Engineer: The target is 3-mercaptopyruvate sulfurtransferase from Mycoavidus cysteinexigens, and the binder is a 66-residue minibinder.

Target: MDNLQTGTRLILDARAPERYAGEVEPLDPVAGHIPGARNRFFQTNLQPDGTFKSKEQLRTEFTALLEDWDPRDVIHHCGSGVSGCHNLLAMTHAGLDGSLLYPGSWSEWCADPTRPIAKGREPGKA

Starting binder: MTLQERVDRLLADPELRKQMKEAAKDANRMVEFTYEYWEREGGDPAAMVVALRAFAILRKEMGLPN

The predicted pose of the binder on its target:
Amino acid sequence: MDNLQTGTRLILDARAPERYAGEVEPLDPVAGHIPGARNRFFQTNLQPDGTFKSKEQLRTEFTALLEDWDPRDVIHHCGSGVSGCHNLLAMTHAGLDGSLLYPGSWSEWCADPTRPIAKGREPGKA
Amino acid sequence: MTLQERVDRLLADPELRKQMKEAAKDANRMVEFTYEYWEREGGDPAAMVVALRAFAILRKEMGLPN
Repeated sequence: MDNLQTGTRLILDARAPERYAGEVEPLDPVAGHIPGARNRFFQTNLQPDGTFKSKEQLRTEFTALLEDWDPRDVIHHCGSGVSGCHNLLAMTHAGLDGSLLYPGSWSEWCADPTRPIAKGREPGKA
Repeated sequence: MTLQERVDRLLADPELRKQMKEAAKDANRMVEFTYEYWEREGGDPAAMVVALRAFAILRKEMGLPN
């Protein structure tokens, strides 16, 4: 997990924007996000009827979010559960293969008081 | 059939429910199950969402964080 603290990976946080920003934290003792992580709320992957957006729309949105990052250097996380899987599957469905999960997610990260945290809607420096 | 009705039907299948409970303990296993379920369902993209919702329900029942 210590290798997640560098600029060698792009971290995507699947949690709601309010949790990412540190405005609300109902589950963990520390609010905020991993510095440098970008927010992609998993519900953004869905159409109003609850199915995935088209492959083309997802590819456009994820490509814009990733900028120059290779999908193989992307790591997904959430609080500690399913939402990171949602983003990984949406990216894979869009043809952007090879991304990874950080299964421990925010709960594991914030449990170590030596790890840095960021707040607000901006990623911050890793 | 609505997405929620599909979720309910999936969770009513005792064998799939058992498999999903075991997979729900690990994020990589949830991804693996979801992909396999999607293939089983003929590649229907709604199937992935059905499986992921079912996992969220099961994890809550098991006392696991979401």

How does it sit?

Analyst: All structures and binding effects here come from prediction, not laboratory measurement. The binder's third and fourth helices cover a largely hydrophobic patch including target Phe52, Val82, Cys85, His86, Leu88 and Leu89. The binder's first helix and tail touch neighbouring loops.

Engineer: The first mutant has Leu52 to Phe and Pro65 to Ala. Leu52, in the fourth helix, contacts target Val82, His86 and Leu89; the tail's Pro65 touches target Ser80. Is this expected to enhance or reduce affinity?

Analyst: To reduce it greatly, with no reliable pose. The ring may be too bulky, though either replacement could contribute.

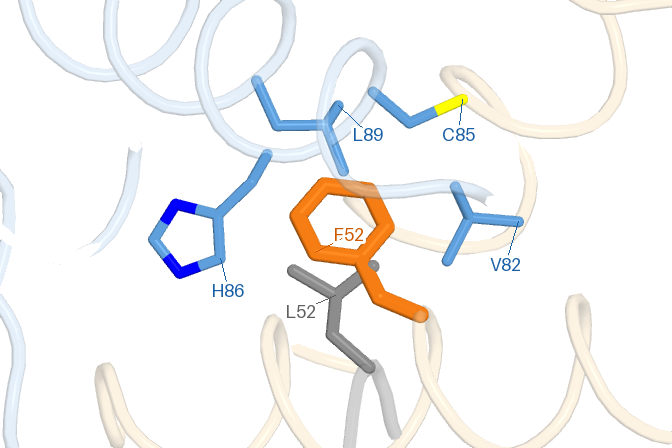
Leu52 to Phe near target Val82, His86 and Leu89, with the old side chain gray, the new orange and target residues blue. Throughout, dashed lines are the polar contacts of just the one model drawn; the text follows the consensus of the predictions, so the two can differ.

Engineer: With Leu52 to Arg plus Ala27 to Val, where the third helix meets target Pro103, does the binder become less sticky?

Analyst: Far less, as modelled, and its placement is uncertain. Burying arginine's charge is a plausible cause, but valine isn't assessed alone.

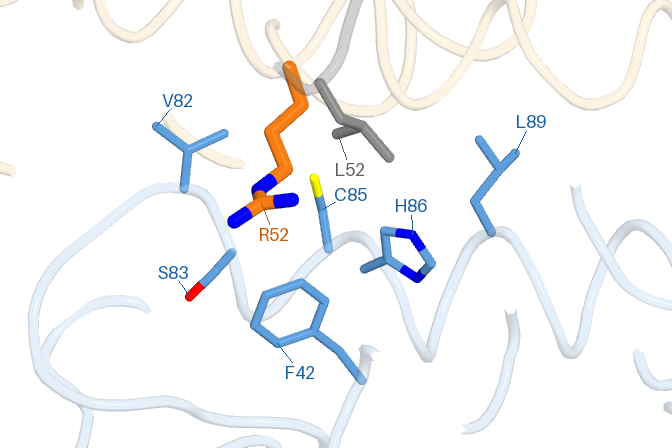
Leu52 to Arg near target Val82, His86 and Leu89.

Engineer: Arg59, in the fourth helix, hydrogen-bonds to target Ser80's backbone. How does Arg59 to Ala change binding?

Analyst: It erodes predicted binding severely, leaving no dependable pose. Alanine presumably lacks the reach and polarity this loop needs.

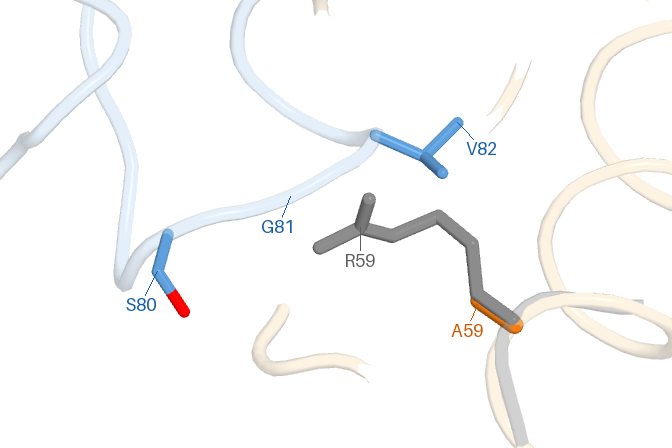
Arg59 to Ala, overlaid on the earlier pose, near target Ser80 and Val82.

Engineer: Met30, in the third helix, lies against target Val82 and Cys85. Is Met30 to Ala enhancing or reducing?

Analyst: Expected to be strongly reducing. Alanine only grazes both, probably leaving a gap, and Pro65 leaves target Ser80.

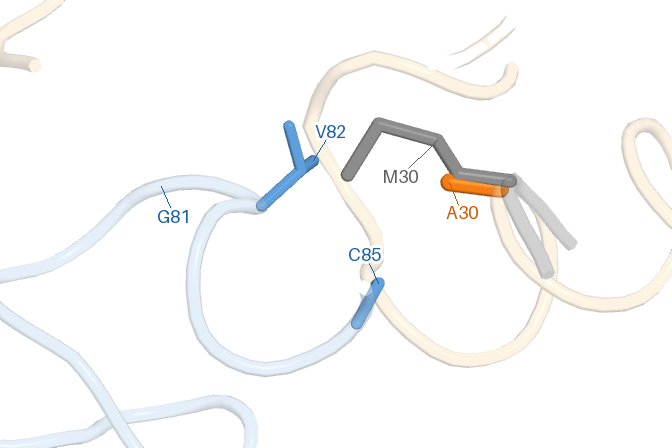
Met30 to Ala near target Val82 and Cys85.

Engineer: Arg53 in the fourth helix brushes target Gly50, and the terminal Asn66 brushes target Ser80 through Val82. Is the binder less sticky with Arg53 to His and Asn66 to Gln?

Analyst: It's predicted to be about equally sticky. His53 makes no lasting contact, Gln66 forms a backbone hydrogen bond with target Ser80, and Pro65 loses that residue. Binder Trp38 gains target His93. These shifts may cancel, so the starting sequence remains the working design.

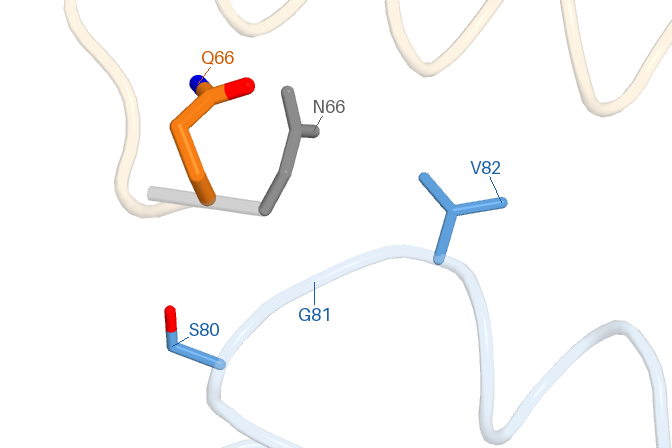
Asn66 to Gln near target Ser80, Gly81 and Val82.

Engineer: What does Leu52 to Val do, against target Val82, His86 and Leu89?

Analyst: It badly erodes predicted binding, and no trustworthy pose emerges. Valine is hydrophobic too, but likely too short to span those residues.

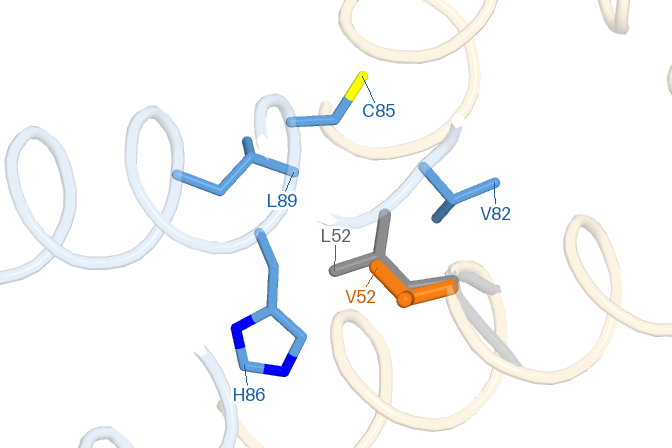
Leu52 to Val, overlaid on the earlier pose, near target Val82, His86 and Leu89.

Engineer: Next come Ala27 to Pro, beside target Pro103, and Ala46 to Asn, where the fourth helix grazes target Thr51. Enhancing or reducing?

Analyst: Expected to be enhancing, and both enter the working design. Pro27 keeps that contact, while Asn46 rests on target Thr51 and hydrogen-bonds to target Phe52's backbone. Binder Met48 also gains target His93. The new bond may help, but neither replacement is isolated.

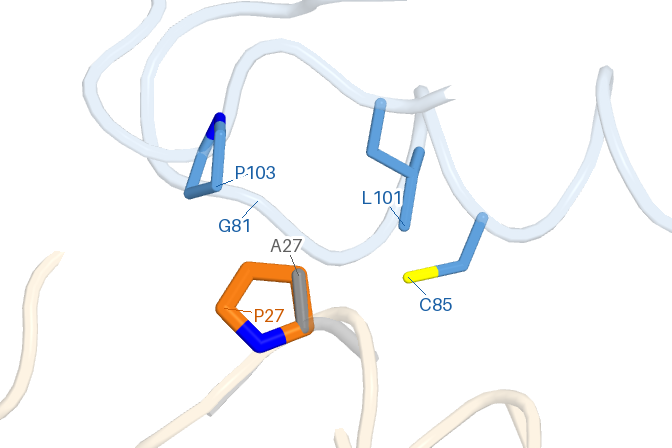
Ala27 to Pro near target Leu101 and Pro103.

Engineer: Arg59 and Pro65 both contact target Ser80. Do Arg59 to Lys and Pro65 to Glu make the binder less sticky?

Analyst: No, about equally sticky in the prediction, and neither is kept. Lys59 trades the hydrogen bond for packing against target Val82; Glu65 only skims target Ser80. Given the alanine result, a long, positive side chain at 59 may matter more than that particular bond.

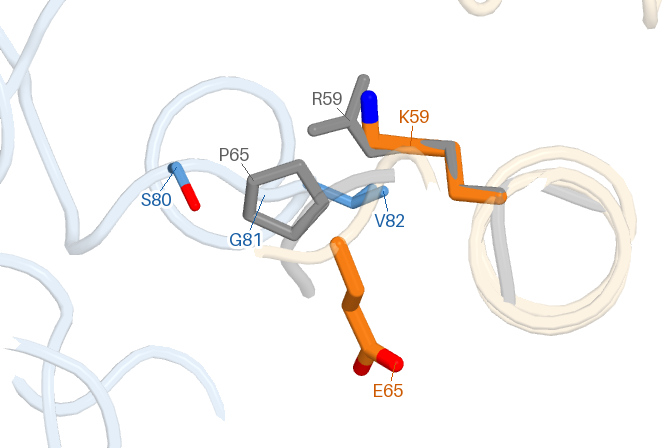
Arg59 to Lys and Pro65 to Glu near target Ser80 and Val82.

Engineer: How does Leu52 to Gln change binding at target Val82, His86 and Leu89?

Analyst: Predicted binding falls steeply. Of those contacts, only target Leu89 remains. Glutamine is similar in size, so its polar amide probably suits this greasy spot poorly.

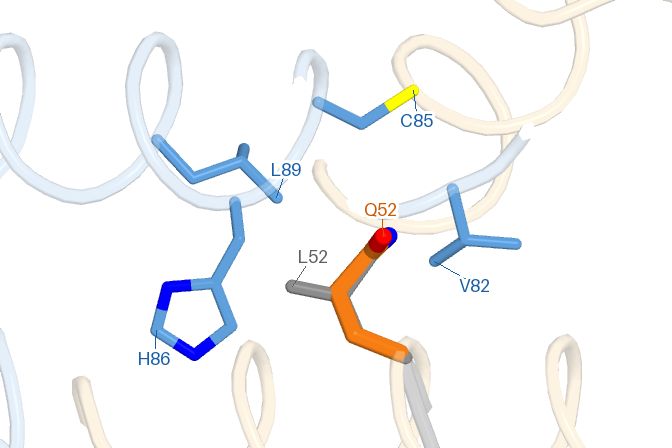
Leu52 to Gln near target Val82, His86 and Leu89.

Engineer: At that same spot, take Leu52 to Phe, with Pro65 to Ile beside target Ser80. Enhancing or reducing?

Analyst: Expected to be sharply reducing. The ring keeps target Val82 and His86 but swaps Leu89 for Phe42, and Ile65 has no stable contact. Binder Arg59 loses its hydrogen bond, and Met30 loses target Cys85. The ring may displace its neighbours, though isoleucine could share the blame.

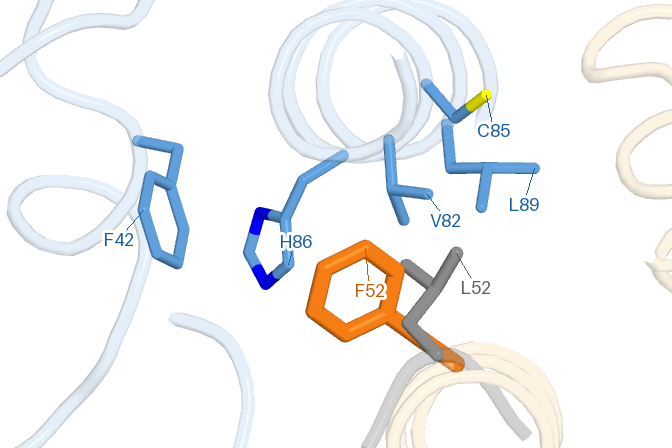
Leu52 to Phe near target Phe42, Val82 and His86.

Engineer: Val49, in the fourth helix, sits against target Phe52. With Val49 to Phe, plus Pro65 to Leu by target Ser80, is the binder less sticky?

Analyst: Much less, the model predicts, with no settled pose. Crowding at 49 is possible, but the two effects can't be separated.

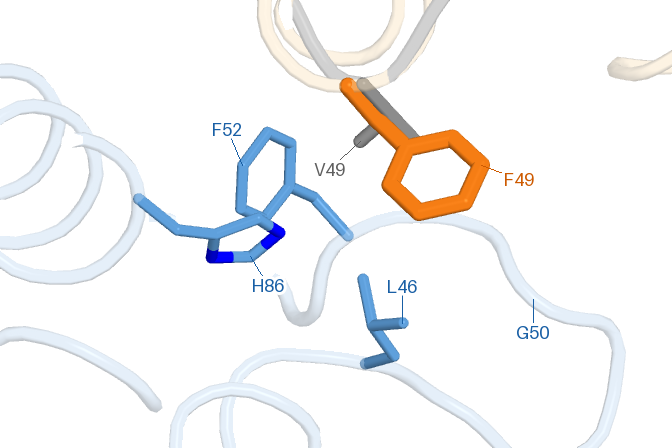
Val49 to Phe near target Leu46, Phe52 and His86.

Engineer: At those same contacts, what do Val49 to Trp and Pro65 to Asn do?

Analyst: They erode computed binding heavily. Trp49 touches target Asn45, Leu46, Phe52 and His86, and Asn65 meets target Leu27, while binder Leu3 loses target Thr51. Despite its extra contacts, the large ring may disturb the fit; again, the tail changes too.

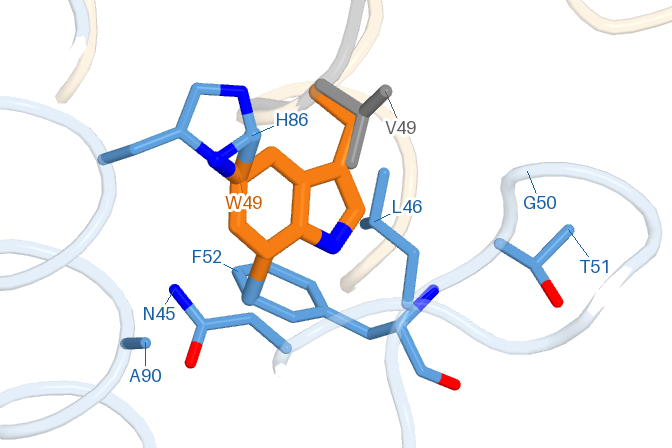
Val49 to Trp near target Asn45, Leu46, Phe52 and His86.

Engineer: In the working design's third helix, Tyr35 packs against target Leu89 and Thr92, hydrogen-bonding to the latter. Is Tyr35 to Arg enhancing or reducing?

Analyst: Expected to be enhancing, so it joins the working design. Arg35 keeps the hydrogen bond without the packing, and binder Trp38 now contacts target Thr92. The flexible arginine may let that tryptophan settle closer.

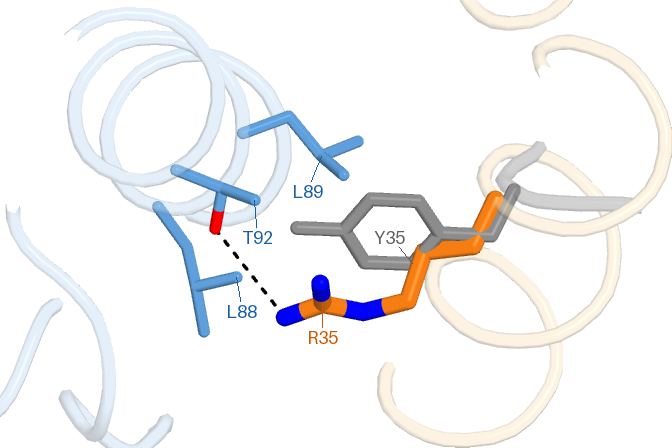
Tyr35 to Arg near target Leu89 and Thr92.

Engineer: In that helix, Asn28 grazes target Leu101 and Pro103, and Thr34 contacts target Leu89. Do Asn28 to Trp and Thr34 to Trp lessen stickiness?

Analyst: Yes, drastically, as modelled. Trp28 reaches target Leu88, Leu100 and Leu101, and Trp34 covers target Cys85, His86 and Leu89. But binder Met30 loses target Cys85, Leu52 loses target Leu89, and Arg35's hydrogen bond disappears. Together, the rings seem to crowd out established contacts.

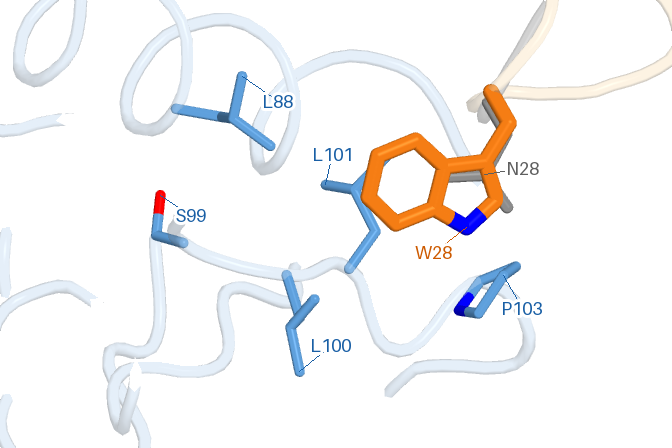
Asn28 to Trp near target Leu88, Leu100 and Leu101.

Engineer: Met48, in the fourth helix, touches target Phe52, Leu89 and His93. How does Met48 to Phe change binding?

Analyst: It greatly weakens predicted binding. The ring retains all three partners, although binder Trp38 loses target Thr92. The contacts don't explain so large a drop; methionine's flexibility may matter.

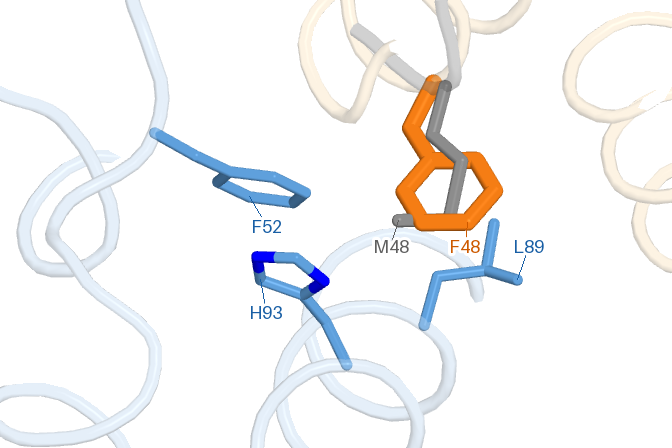
Met48 to Phe near target Phe52, Leu89 and His93.

Engineer: Val31, in the third helix, rests on target Cys85 and Leu88. Is Val31 to Phe enhancing or reducing?

Analyst: Expected to be reducing. The ring trades target Cys85 for Leu89, and binder Arg35 loses its hydrogen bond, apparently nudged aside by the added bulk.

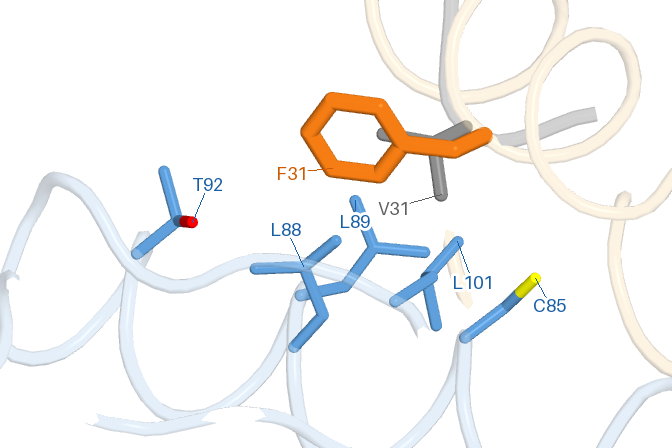
Val31 to Phe near target Cys85, Leu88 and Leu89.

Engineer: Asn66 now skims target Leu27, Gly79 and Ser80. Does Asn66 to Thr make the binder less sticky?

Analyst: It's predicted to be about as sticky, and isn't adopted. Threonine merely brushes target Gly81 and Val82, suggesting the terminus contributes little.

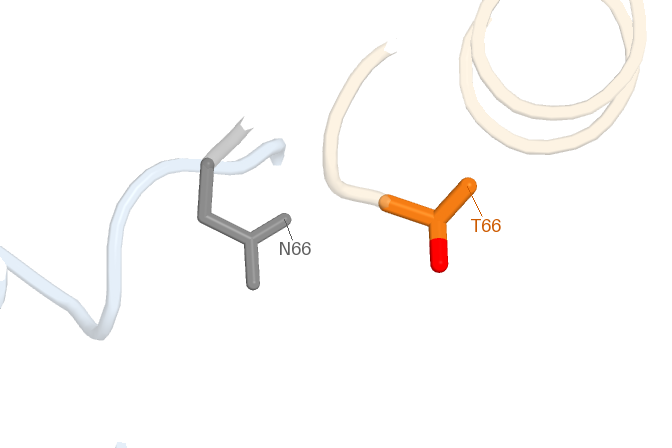
Asn66 to Thr, with the old binder overlaid on the new pose and no target residue near enough to draw.

Engineer: What about Asn28 to Ala, at the fringe of target Leu101 and Pro103, with Arg35 to Gln, at the hydrogen bond to target Thr92?

Analyst: They erode predicted binding. Ala28 hardly reaches target Leu101, and Gln35 leans on target Leu89 without the bond. That loss is a likely cause, though not an isolated one.

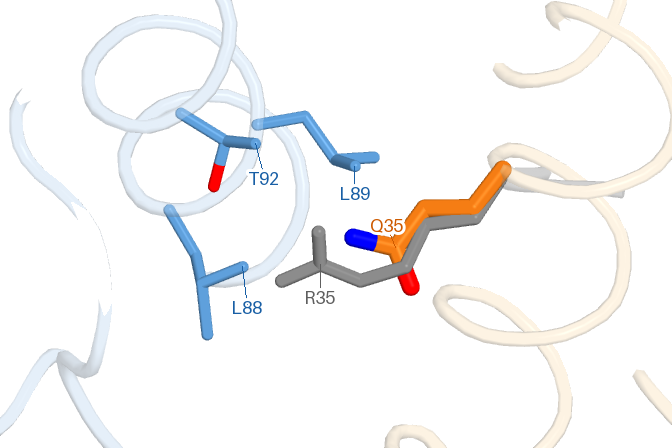
Arg35 to Gln near target Leu89 and Thr92.

Engineer: Leu3, in the first helix, contacts target Gly50 and Thr51, and Pro27 contacts target Pro103. Are Leu3 to Asn and Pro27 to Ser enhancing or reducing?

Analyst: Expected to be reducing. Asn3 hydrogen-bonds to target Gly50's backbone, and Ser27 only grazes its surroundings. Both give up nonpolar packing, which the bond apparently doesn't repay.

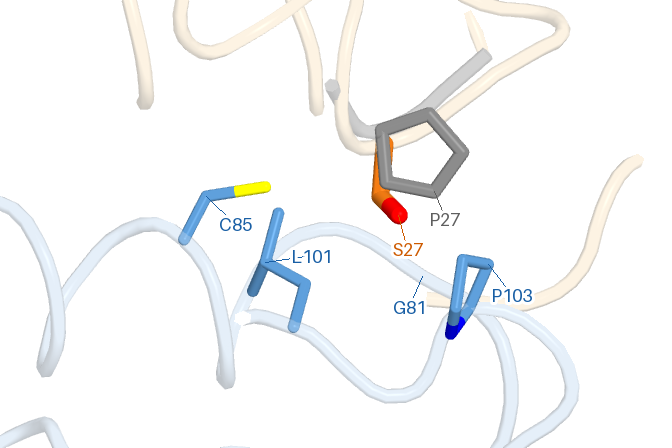
Pro27 to Ser near target Gly81, Cys85, Leu101 and Pro103.

Engineer: Which design is best overall?

Analyst: The one with Ala27 to Pro, Tyr35 to Arg and Ala46 to Asn. It is predicted to bind far better than the start, with a confidently modelled interface.

Final binder: MTLQERVDRLLADPELRKQMKEAAKDPNRMVEFTREYWEREGGDPNAMVVALRAFAILRKEMGLPN

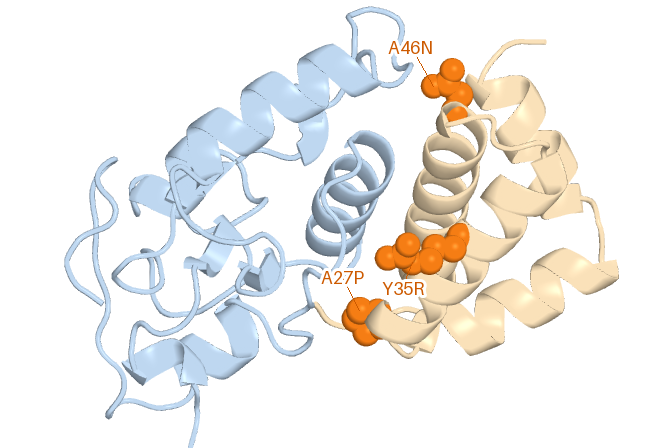
The final complex, with the target pale blue, the binder pale orange and side chains differing from the start as orange spheres.

Engineer: What does this target want from a binder?

Analyst: The predictions favor a closely fitted hydrophobic core. Binder Leu52 covers target Val82, His86 and Leu89, and every mutant altering it fares far worse. Around it, they favor flexible methionines at 30 and 48, compact Val31, Thr34 and Val49, and nonpolar Leu3 and Pro27 at the edges.

At the rim, they favor hydrogen bonds from binder Arg35 to target Thr92, beside binder Trp38, and from binder Asn46 to target Phe52's backbone, plus a long, positive residue at 59 by the target's Ser80 loop. Position 66 looks tolerant. They disfavor shrinking core residues, burying polar groups at 52, and adding aromatic bulk to the core, even when it makes more contacts.